# Mutating a nanobody against mevalonate-3-phosphate 5-kinase

The target was mevalonate-3-phosphate 5-kinase from Thermoplasmatales.

Target sequence: MNSRIMFIGGVPGVGKTSISGYIARNTDIDIVLSSDYLREFLRPFAPQESHLETSVYDAWKFYGDMSDDNIIRGYLDQARPIMGGINRVIARALANGEDLIIESLYFVPDMMDEMVLKNAFLAYVYIDDPDLHRSRLEDRINYTHRNSPGSRLAAHLKEYRTIMDYSMDMARGRGIGLYSTDDYALARQRLLDDFRKFVDRR

Starting nanobody, numbered sequentially along the chain: QVQLVESGGGLVQPGGSLRLSCAASGFPVEYYFMTWVRQAPGKGPEWIAVIFGGTTKDRTDSTKGRFTISRDNAKNTLYLQMTSLKPEDTALYYCAKLKYKSDEIEYRGPGTQVTVSS

Here is the predicted structure of the unmutated complex.
């Protein structure tokens, strides 16, 4: 029996957690993994060069002044061990015929194993309007992360949008679907429909 | 330390072919925008092609269809396959790592000379 695997990428504030919950409820997939918790689990074991002890929005500091290039370098350092773990989790699910949804800040197509690229439904969610993105970051505490101050995350909008733009560029180069959540209800329905089509074609 | 080192240039007759190599160290080429640029004496730089992720893009019409950018991620090496060479292709060819979403060169190599002559 073929596994139903969805891997949703996106930065904080784009709605990936809420969308993953929506998809899970509408497909009866029981297991949803968040890279937020995978990151916390990996922190005590990860190599120092991954810089996982630092928030993703501060990781550029290991390379000098703030710049898009240094933000991207810091993100890629952190992504390497997490993407390695995600590759193994998806490989296990595929081998066992298990269904799985992963939602992750860390979404680097060139770090995905060929088995993942071929057999998982891959999607990257984004917000086009920066002002809407800021407001969603500020509101995020009210819906999914109740004790995390939204103003702290919104102060790092620049870093998150750089990571988002880079991830979208790499996904686009691989033909991975990009889904704007500026209209959230439309986006979640598009994702559900496209996932069902992907599963049906196999 | 970041380093880019080109090789494979030389003298070739019109209609001939060459493959240029660019060995990179200090960063993995597969995660960044990489390009080949040529510069003929007395002319400005001409961007030939860009590679990023799974996508390549030709940057100039004069080499489109004749020159192909590629890379080998395991060797951390960028290539330029040149065919149907013409005297006007004579130039210094160098590879470069671009700043994200910019034509600004972050790092470049010293280049390799290609001379197309009878």
């Amino acid at each position: 029996m073929n596994s139903r695997i969805m891997f949703i990428g996106g930065v904080p504030g784009v709605g990936k957690t809420s969308i993953s919950g929506y998809i899970a409820r509408n497909t009866d997939i029981d297991i949803v993994l968040s890279s937020d918790y995978l990151r916390e689990f990996l922190r005590p074991f990860a190599p120092q060069e991954s810089h996982l002890e630092t928030s993703v929005y501060d990781a550029w500091k290991f390379y000098g002044d703030m710049s898009d290039d240094n933000i991207i370098r810091g993100y890629l350092d952190q992504a390497r061990p997490i993407m390695g773990g995600i590759n193994r989790v998806i490989a296990r699910a595929l081998a066992n015929g298990e269904d799985l949804i992963i939602e992750s800040l860390y979404f680097v197509p060139d770090m995905m194993d060929e088995m993942v690229l071929k057999n998982a439904f891959l999607a990257y969610v984004y917000i086009d309007d920066p002002d809407l993105h800021r407001s969603r970051l500020e509101d995020r505490i009210n819906y999914t992360h109740r004790n995390s101050p939204g103003s702290r995350l919104a102060a790092h909008l620049k870093e998150y949008r750089t990571i988002m733009d880079y991830s979208m560029d790499m996904a686009r180069g691989r033909g991975i679907g990009l889904y704007s959540t500026d209209d959230y209800a439309l986006a979640r329905q598009r994702l559900l429909d496209d996932f069902r089509k992907f599963v049906d074609r196999r | 330390q970041v380093q880019l080192v080109e090789s494979g240039g030389g003298l070739v007759q019109p209609g001939g072919s060459l493959r240029l190599s660019c060995a990179a160290s200090g960063f993995p080429v597969e995660y960044y925008f990489m390009t080949w640029v040529r510069q003929a004496p007395g002319k400005g730089p001409e961007w030939i092609a860009v590679i990023f992720g799974g996508t390549t893009k030709d940057r100039t019409d004069s080499t489109k269809g004749r020159f192909t950018i590629s890379r080998d991620n395991a060797k951390n090496t960028l290539y330029l396959q040149m065919t149907s060479l013409k005297p006007e292709d004579t130039a210094l060819y160098y590879c470069a790592k671009l700043k994200y979403k910019s034509d600004e060169i972050e790092y470049r190599g010293p280049g390799t000379q290609v001379t197309v002559s009878s």

All structures and changes in binding came from computational prediction, and none was measured.

## P28D

Replacing P28 in the nanobody's CDR1 with aspartate gave much lower predicted affinity than the starting design. The proline had only grazed target R80. An aspartate could in principle pair with that arginine, but the variant could not be placed reliably on the target. Removing the proline may have loosened the loop, although its slight contact did not explain so large a drop.

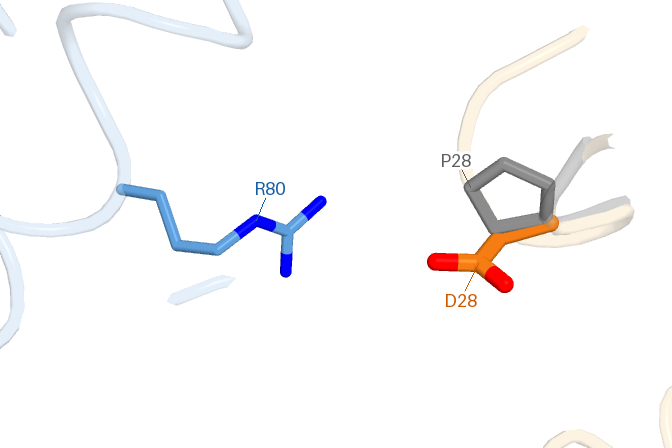
P28D near target R80, with the variant laid onto the earlier pose, the old side chain in gray, the new one in orange and the target in blue. Each close-up shows one of several predicted models, with close polar atoms joined by dashes; the text follows the consensus of the predictions, so the two can differ.

## E30Q and Y100F

Predicted affinity was far lower when E30Q in CDR1 was combined with Y100F in CDR3. Binder E30 had sat near the like charge of target D110. Binder Y100 had rested against target D68, I72, D165 and Y166, with hydrogen bonds to D169 and the backbone of D165 and Y166.

Glutamine removed a charge, while phenylalanine kept the ring and gave up its hydrogen-bonding hydroxyl. With no dependable model of the complex, the loss could not be assigned to either mutation.

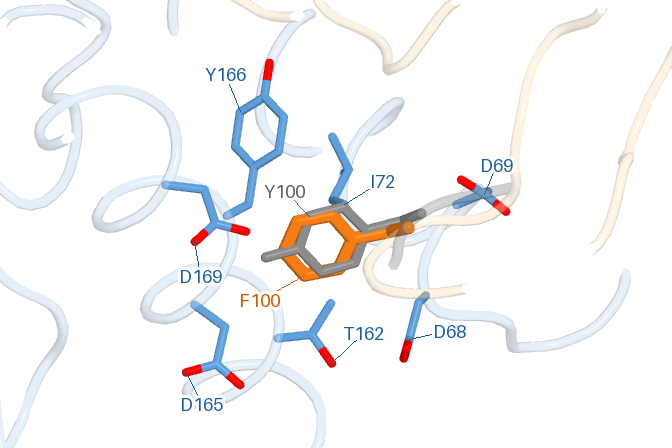
Y100F among target D68, D69, I72, D165, Y166 and D169.

## E30K, T55H and K101Y

A variant carrying E30K in CDR1, T55H in CDR2 and K101Y in CDR3 had much lower predicted affinity. Lysine at binder position 30 might have complemented target D110. The other mutations put rings where binder T55 had skimmed target G173 and binder K101 had skimmed target D169. Added bulk, or the loss of a positive charge beside an acidic helix, could have been responsible, but the binding geometry was too uncertain to tell.

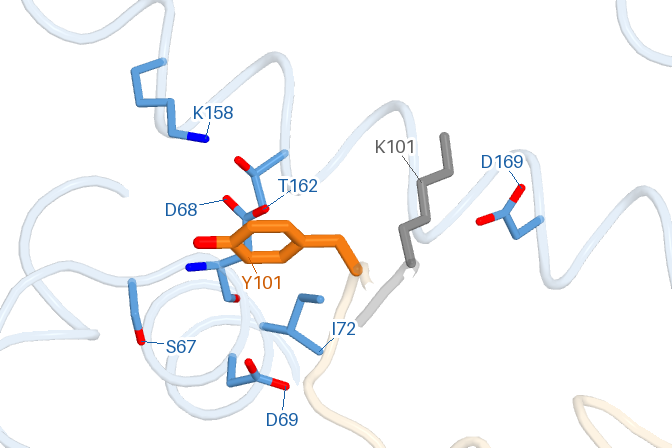
K101Y overlaid on the earlier pose, with target residues including D68, D69, T162 and D169.

## Y32N

The single CDR1 mutation Y32N lowered predicted affinity. The tyrosine had lain against target L76, a hydrophobic side chain on a helix. Asparagine is shorter and more polar, so it probably could not cover the leucine as the ring had, though the variant's placement was uncertain. The starting design remained the running best.

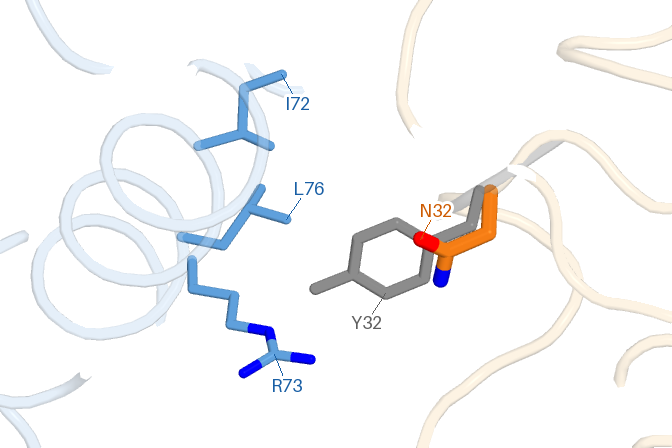
Y32N beside target I72, R73 and L76.

## V29I, F52S and K101G

Together, V29I in CDR1, F52S in CDR2 and K101G in CDR3 left predicted affinity far lower. Binder V29 had made no consistent contact and K101 only a marginal one, whereas F52 had pressed against target Y166, D169 and M170. Serine could hardly fill the space of that ring, which made F52S a plausible cause. No reliable complex emerged, however, and the other mutations may have altered their loops.

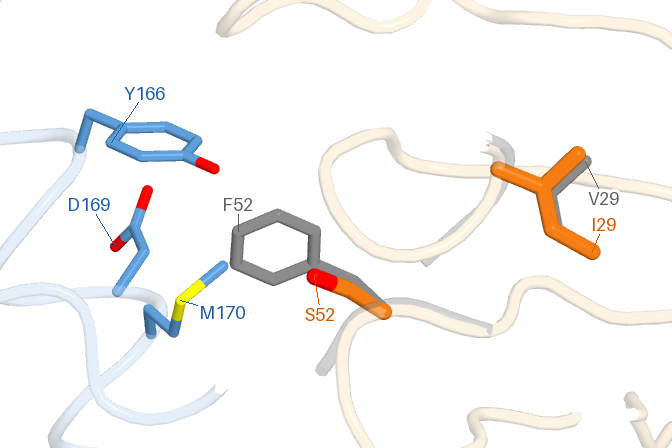
F52S and V29I superimposed on the earlier pose, with target Y166, D169 and M170.

## Y31P and F52L

Pairing Y31P in CDR1 with F52L in CDR2 sharply lowered predicted affinity. Binder Y31 had covered target L76, D110 and M111, and its backbone had formed a hydrogen bond to target Y166. Proline removes the aromatic ring and constrains the backbone, while leucine at binder position 52 offers less flat surface to target Y166 and M170. Either change could have disrupted packing, and the prediction settled on no clear arrangement.

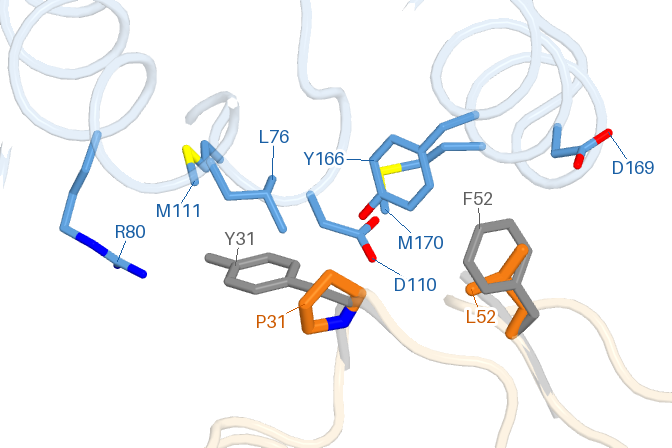
Y31P and F52L laid onto the earlier pose, with target L76, D110, M111, Y166 and M170.

## Y100W

With Y100W alone in CDR3, predicted affinity was much lower. The tyrosine had fitted between two helical stretches of the target, one bearing D68 and I72 and the other D165 and Y166. Tryptophan is also aromatic, but it is larger and cannot reproduce the hydroxyl's bonding geometry. The site may have been too narrow for it, although there was no trustworthy pose to confirm a clash.

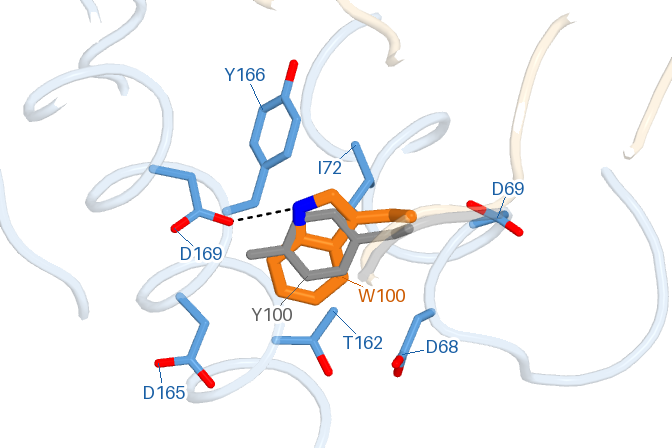
Y100W with target D68, I72, D165, Y166 and D169.

## Y31Q and T55N

The mutations Y31Q in CDR1 and T55N in CDR2 produced far lower predicted affinity. Glutamine lacks the broad ring that binder Y31 had laid over target L76 and M111, while binder T55 had only brushed target G173. Lost aromatic packing was therefore the likelier explanation, but the mutations were not separated and the binding mode was unresolved.

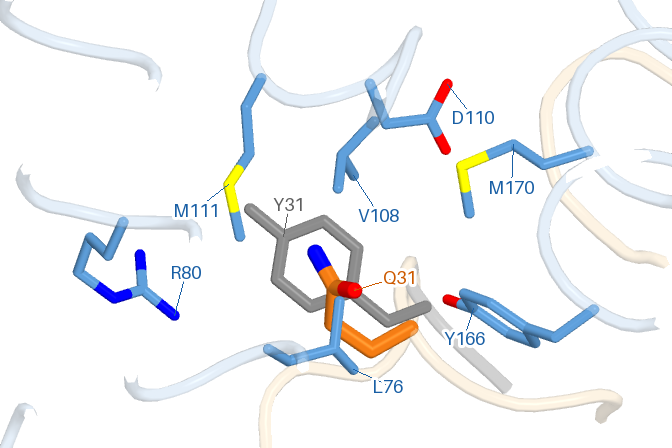
Y31Q overlaid on the earlier pose, near target L76, V108, D110, M111 and Y166.

## E30Q

On its own, E30Q in CDR1 gave higher predicted affinity, and this variant became the running best. Glutamate had held a negative charge near target D110. Glutamine, similar in size but neutral, made light contact with target D110 and M170, and binder Y31 gained packing against target V108. Relief of charge repulsion was the simplest interpretation. The earlier loss with E30Q and Y100F thus appeared to depend on the change at position 100.

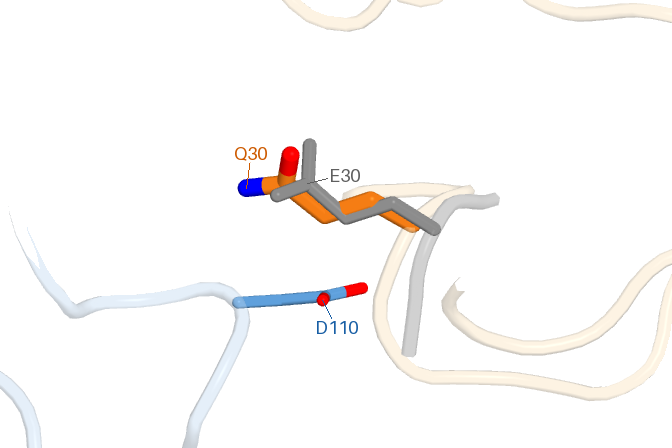
E30Q next to target D110.

## Y31F, F52L and Y100S

Adding Y31F, F52L and Y100S, one in each CDR, brought predicted affinity far below that of the running best. Phenylalanine preserved the ring at binder position 31, but the other mutations each removed one: F52 from against target Y166, D169 and M170, and Y100 from between target I72 and Y166. Serine was probably also too short to keep the tyrosine's hydrogen bonds. The complex could not be modelled with confidence, leaving the individual effects unknown.

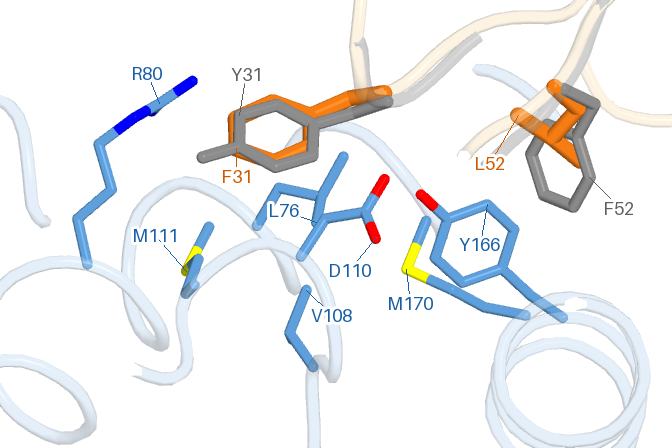
Y31F and F52L superimposed on the earlier pose, with target L76, V108, M111, Y166 and M170.

## F33Y and Y100F

Predicted affinity was higher with F33Y in CDR1 and Y100F in CDR3, and both joined E30Q in the running best. Binder F100 lost the hydroxyl's hydrogen bonds, including the one to target D169, but nestled against target D68, I72, D165 and Y166 and kept its backbone bond to D69. Binder position 33, previously without a stable contact, now formed a hydrogen bond to target D169. Binder K97 also gained a salt bridge to target D69.

In effect, a hydroxyl had moved from one loop to another. E30Q with Y100F had fared poorly without F33Y, so the new tyrosine probably compensated by giving target D169 a replacement partner.

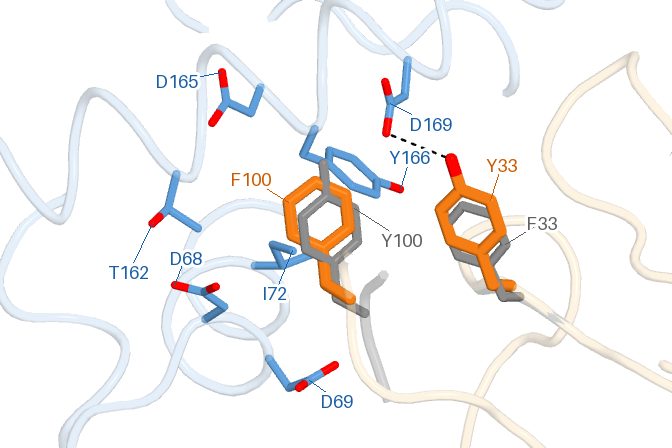
Y100F and F33Y with target D68, D69, I72, D165, Y166 and D169.

## P28D, Y31F and G54N

Introducing P28D and Y31F in CDR1 with G54N in CDR2 raised predicted affinity, and all three were carried forward. Binder D28 formed a salt bridge with target R80, and N54 lay against target R174, which glycine had scarcely reached. Binder F31 retained the tyrosine's contacts with target L76, V108, D110, M111 and Y166, suggesting that the hydroxyl was dispensable. Target D110 lost its salt bridge to the binder's framework residue R71, while binder Q30 settled against D110 and formed a hydrogen bond to its backbone.

No single mutation could be credited. P28D alone had been strongly unfavorable in the starting design, and the contacts did not reveal why it was accommodated here.

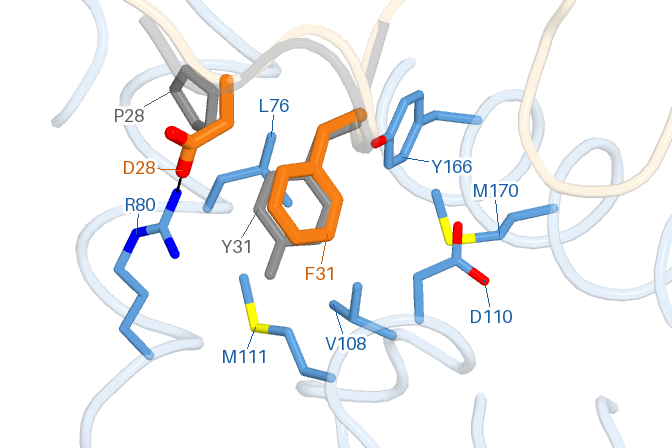
Y31F and P28D with target L76, R80, V108, D110, M111 and Y166.

## Y32R and E106Y

The combination of Y32R in CDR1 and E106Y in CDR3 had much lower predicted affinity than the running best. Binder Y32 had leaned on target R73 and L76, and binder E106 had formed a salt bridge with that same arginine, despite lying near the acidic target D69. The mutations introduced a positive charge near R73 while removing its negative partner. Unfavorable electrostatics was a reasonable inference, though the variant had no well-defined pose.

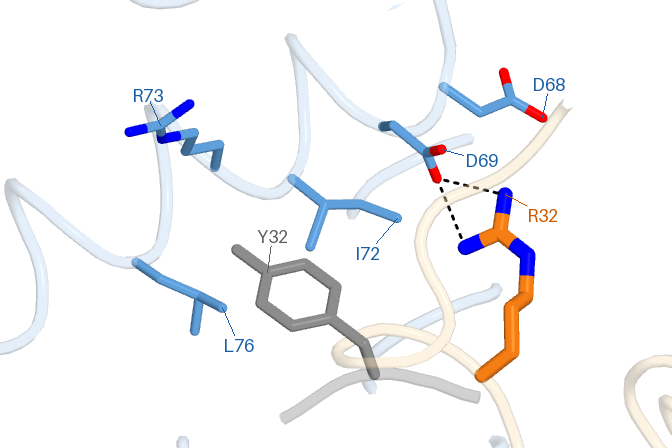
Y32R near target D69, I72, R73 and L76.

## F52M

Changing F52 in CDR2 to methionine made predicted affinity far lower. The methionine still contacted target Y166 and M170 but no longer packed against D169. The effects extended into CDR1, where binder Q30 lost its packing and hydrogen bond with target D110, and binder Y32 lost contact with target R73. Hydrophobic character alone seemed insufficient, and the rigid phenyl ring may have helped to seat the neighboring loop.

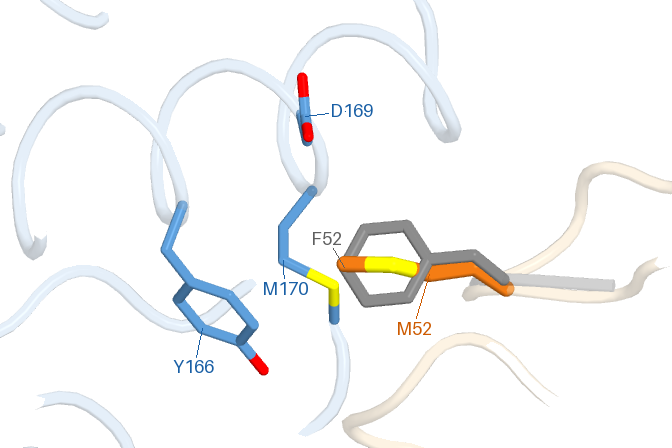
F52M against target Y166, D169 and M170.

## G53N and N54W

Much lower predicted affinity followed the adjacent CDR2 mutations G53N and N54W. Binder G53 had been just within reach of target D110, and binder N54 had rested on target R174. Tryptophan can stack against arginine, but this pair added considerable bulk and removed a glycine that may have allowed the loop to turn. Without a reliable placement, crowding could not be distinguished from backbone strain.

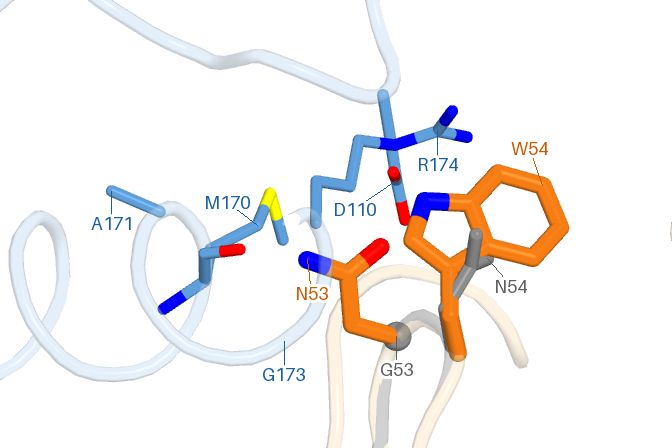
N54W and G53N laid onto the earlier pose, with target D110, M170, G173 and R174.

## F52P

The CDR2 variant F52P showed far lower predicted affinity. Proline was unlikely to span the surface of target Y166, D169 and M170 that phenylalanine had covered, and it may also have distorted the loop. Although the bound geometry was uncertain, the result agreed with the other replacements of binder F52, alone or in combination.

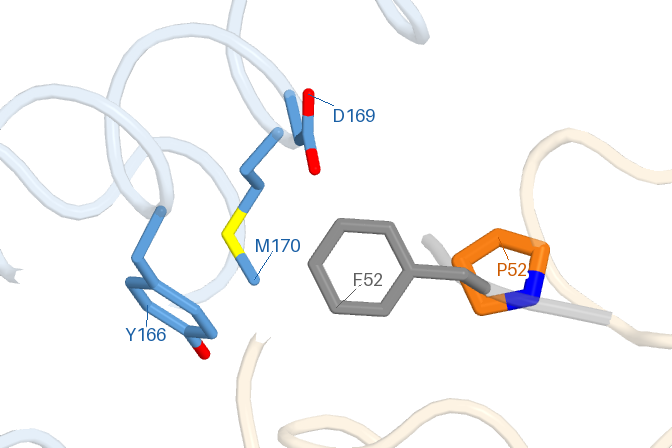
F52P overlaid on the earlier pose, beside target Y166, D169 and M170.

## F31Y and E106Y

When the CDR1 reversion F31Y accompanied E106Y in CDR3, predicted affinity was much lower. Tyrosine at binder position 31 had previously made the same contacts as phenylalanine, including those with target L76, V108 and M111. E106Y removed the charge that paired with target R73, and it had also been present in the unfavorable Y32R variant. It was the stronger suspect, but it was never tested alone, and this complex was not confidently predicted.

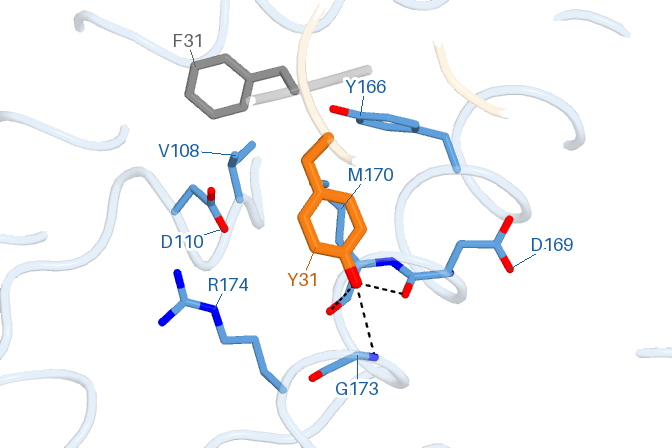
F31Y with target residues including V108, D110, Y166 and M170.

## Q30G and N54G

Making Q30G in CDR1 and the reversion N54G in CDR2 lowered predicted affinity, so the running best was retained. Binder G30 only grazed target D110 and M170, losing glutamine's hydrogen bond to the D110 backbone. Binder G54 gave up the packing against target R174 and merely brushed G173. The salt bridge from binder R71 to target D110 returned, but apparently did not make up for the two missing side chains.

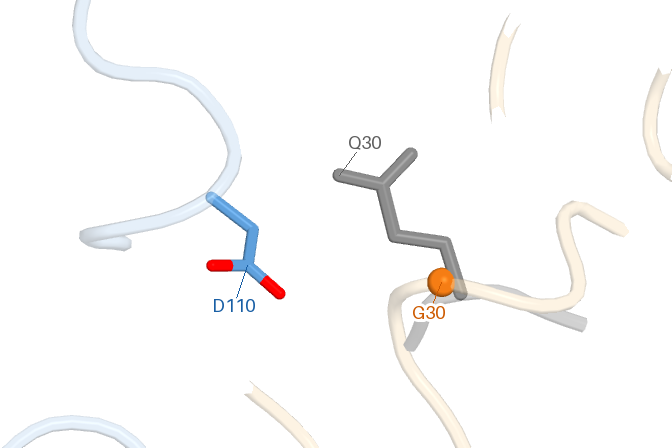
Q30G beside target D110.

## The final design

The best design overall carried P28D, E30Q, Y31F, F33Y, G54N and Y100F. Its predicted affinity was much higher than that of the starting nanobody, and its interface was modelled with confidence.

Final sequence: QVQLVESGGGLVQPGGSLRLSCAASGFDVQFYYMTWVRQAPGKGPEWIAVIFGNTTKDRTDSTKGRFTISRDNAKNTLYLQMTSLKPEDTALYYCAKLKFKSDEIEYRGPGTQVTVSS

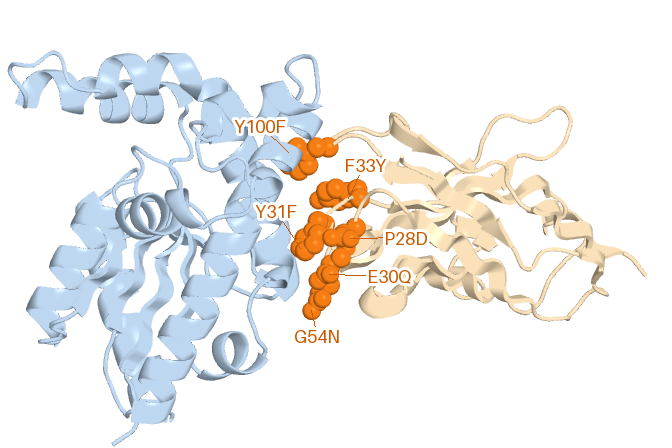
The whole final complex, with the target in pale blue, the binder in pale orange and the side chains that differ from the start as orange spheres.

## What this target wants from a binder

The predictions favored an aromatic core laid across the target's helices. Binder F31 covered target L76, V108 and M111, binder Y32 lay on target R73 and L76, binder F52 met target Y166, D169 and M170, and binder F100 sat between target I72 and Y166. Position 31 accommodated phenylalanine or tyrosine, whereas no tested substitute matched phenylalanine at 52. Target D169 appeared to need a hydroxyl partner, so binder F100 was favored only alongside Y33.

Around this core, the predictions favored polar residues suited to the local charge. Neutral glutamine at binder position 30 did better than glutamate beside target D110, and the best design placed N54 against target R174. Its D28, K97, K101 and E106 formed salt bridges with target R80, D69, D165 and R73, respectively, although their separate contributions were not established.

The changes to avoid, on these predictions, were replacing core rings with nonaromatic side chains and enlarging position 100 to tryptophan. Combinations that added bulk at binder positions 53 and 54, or removed the charge at 101 or 106, were also disfavored. Context mattered as well, since P28D and Y100F each appeared in a variant with much lower predicted affinity before becoming part of the best design.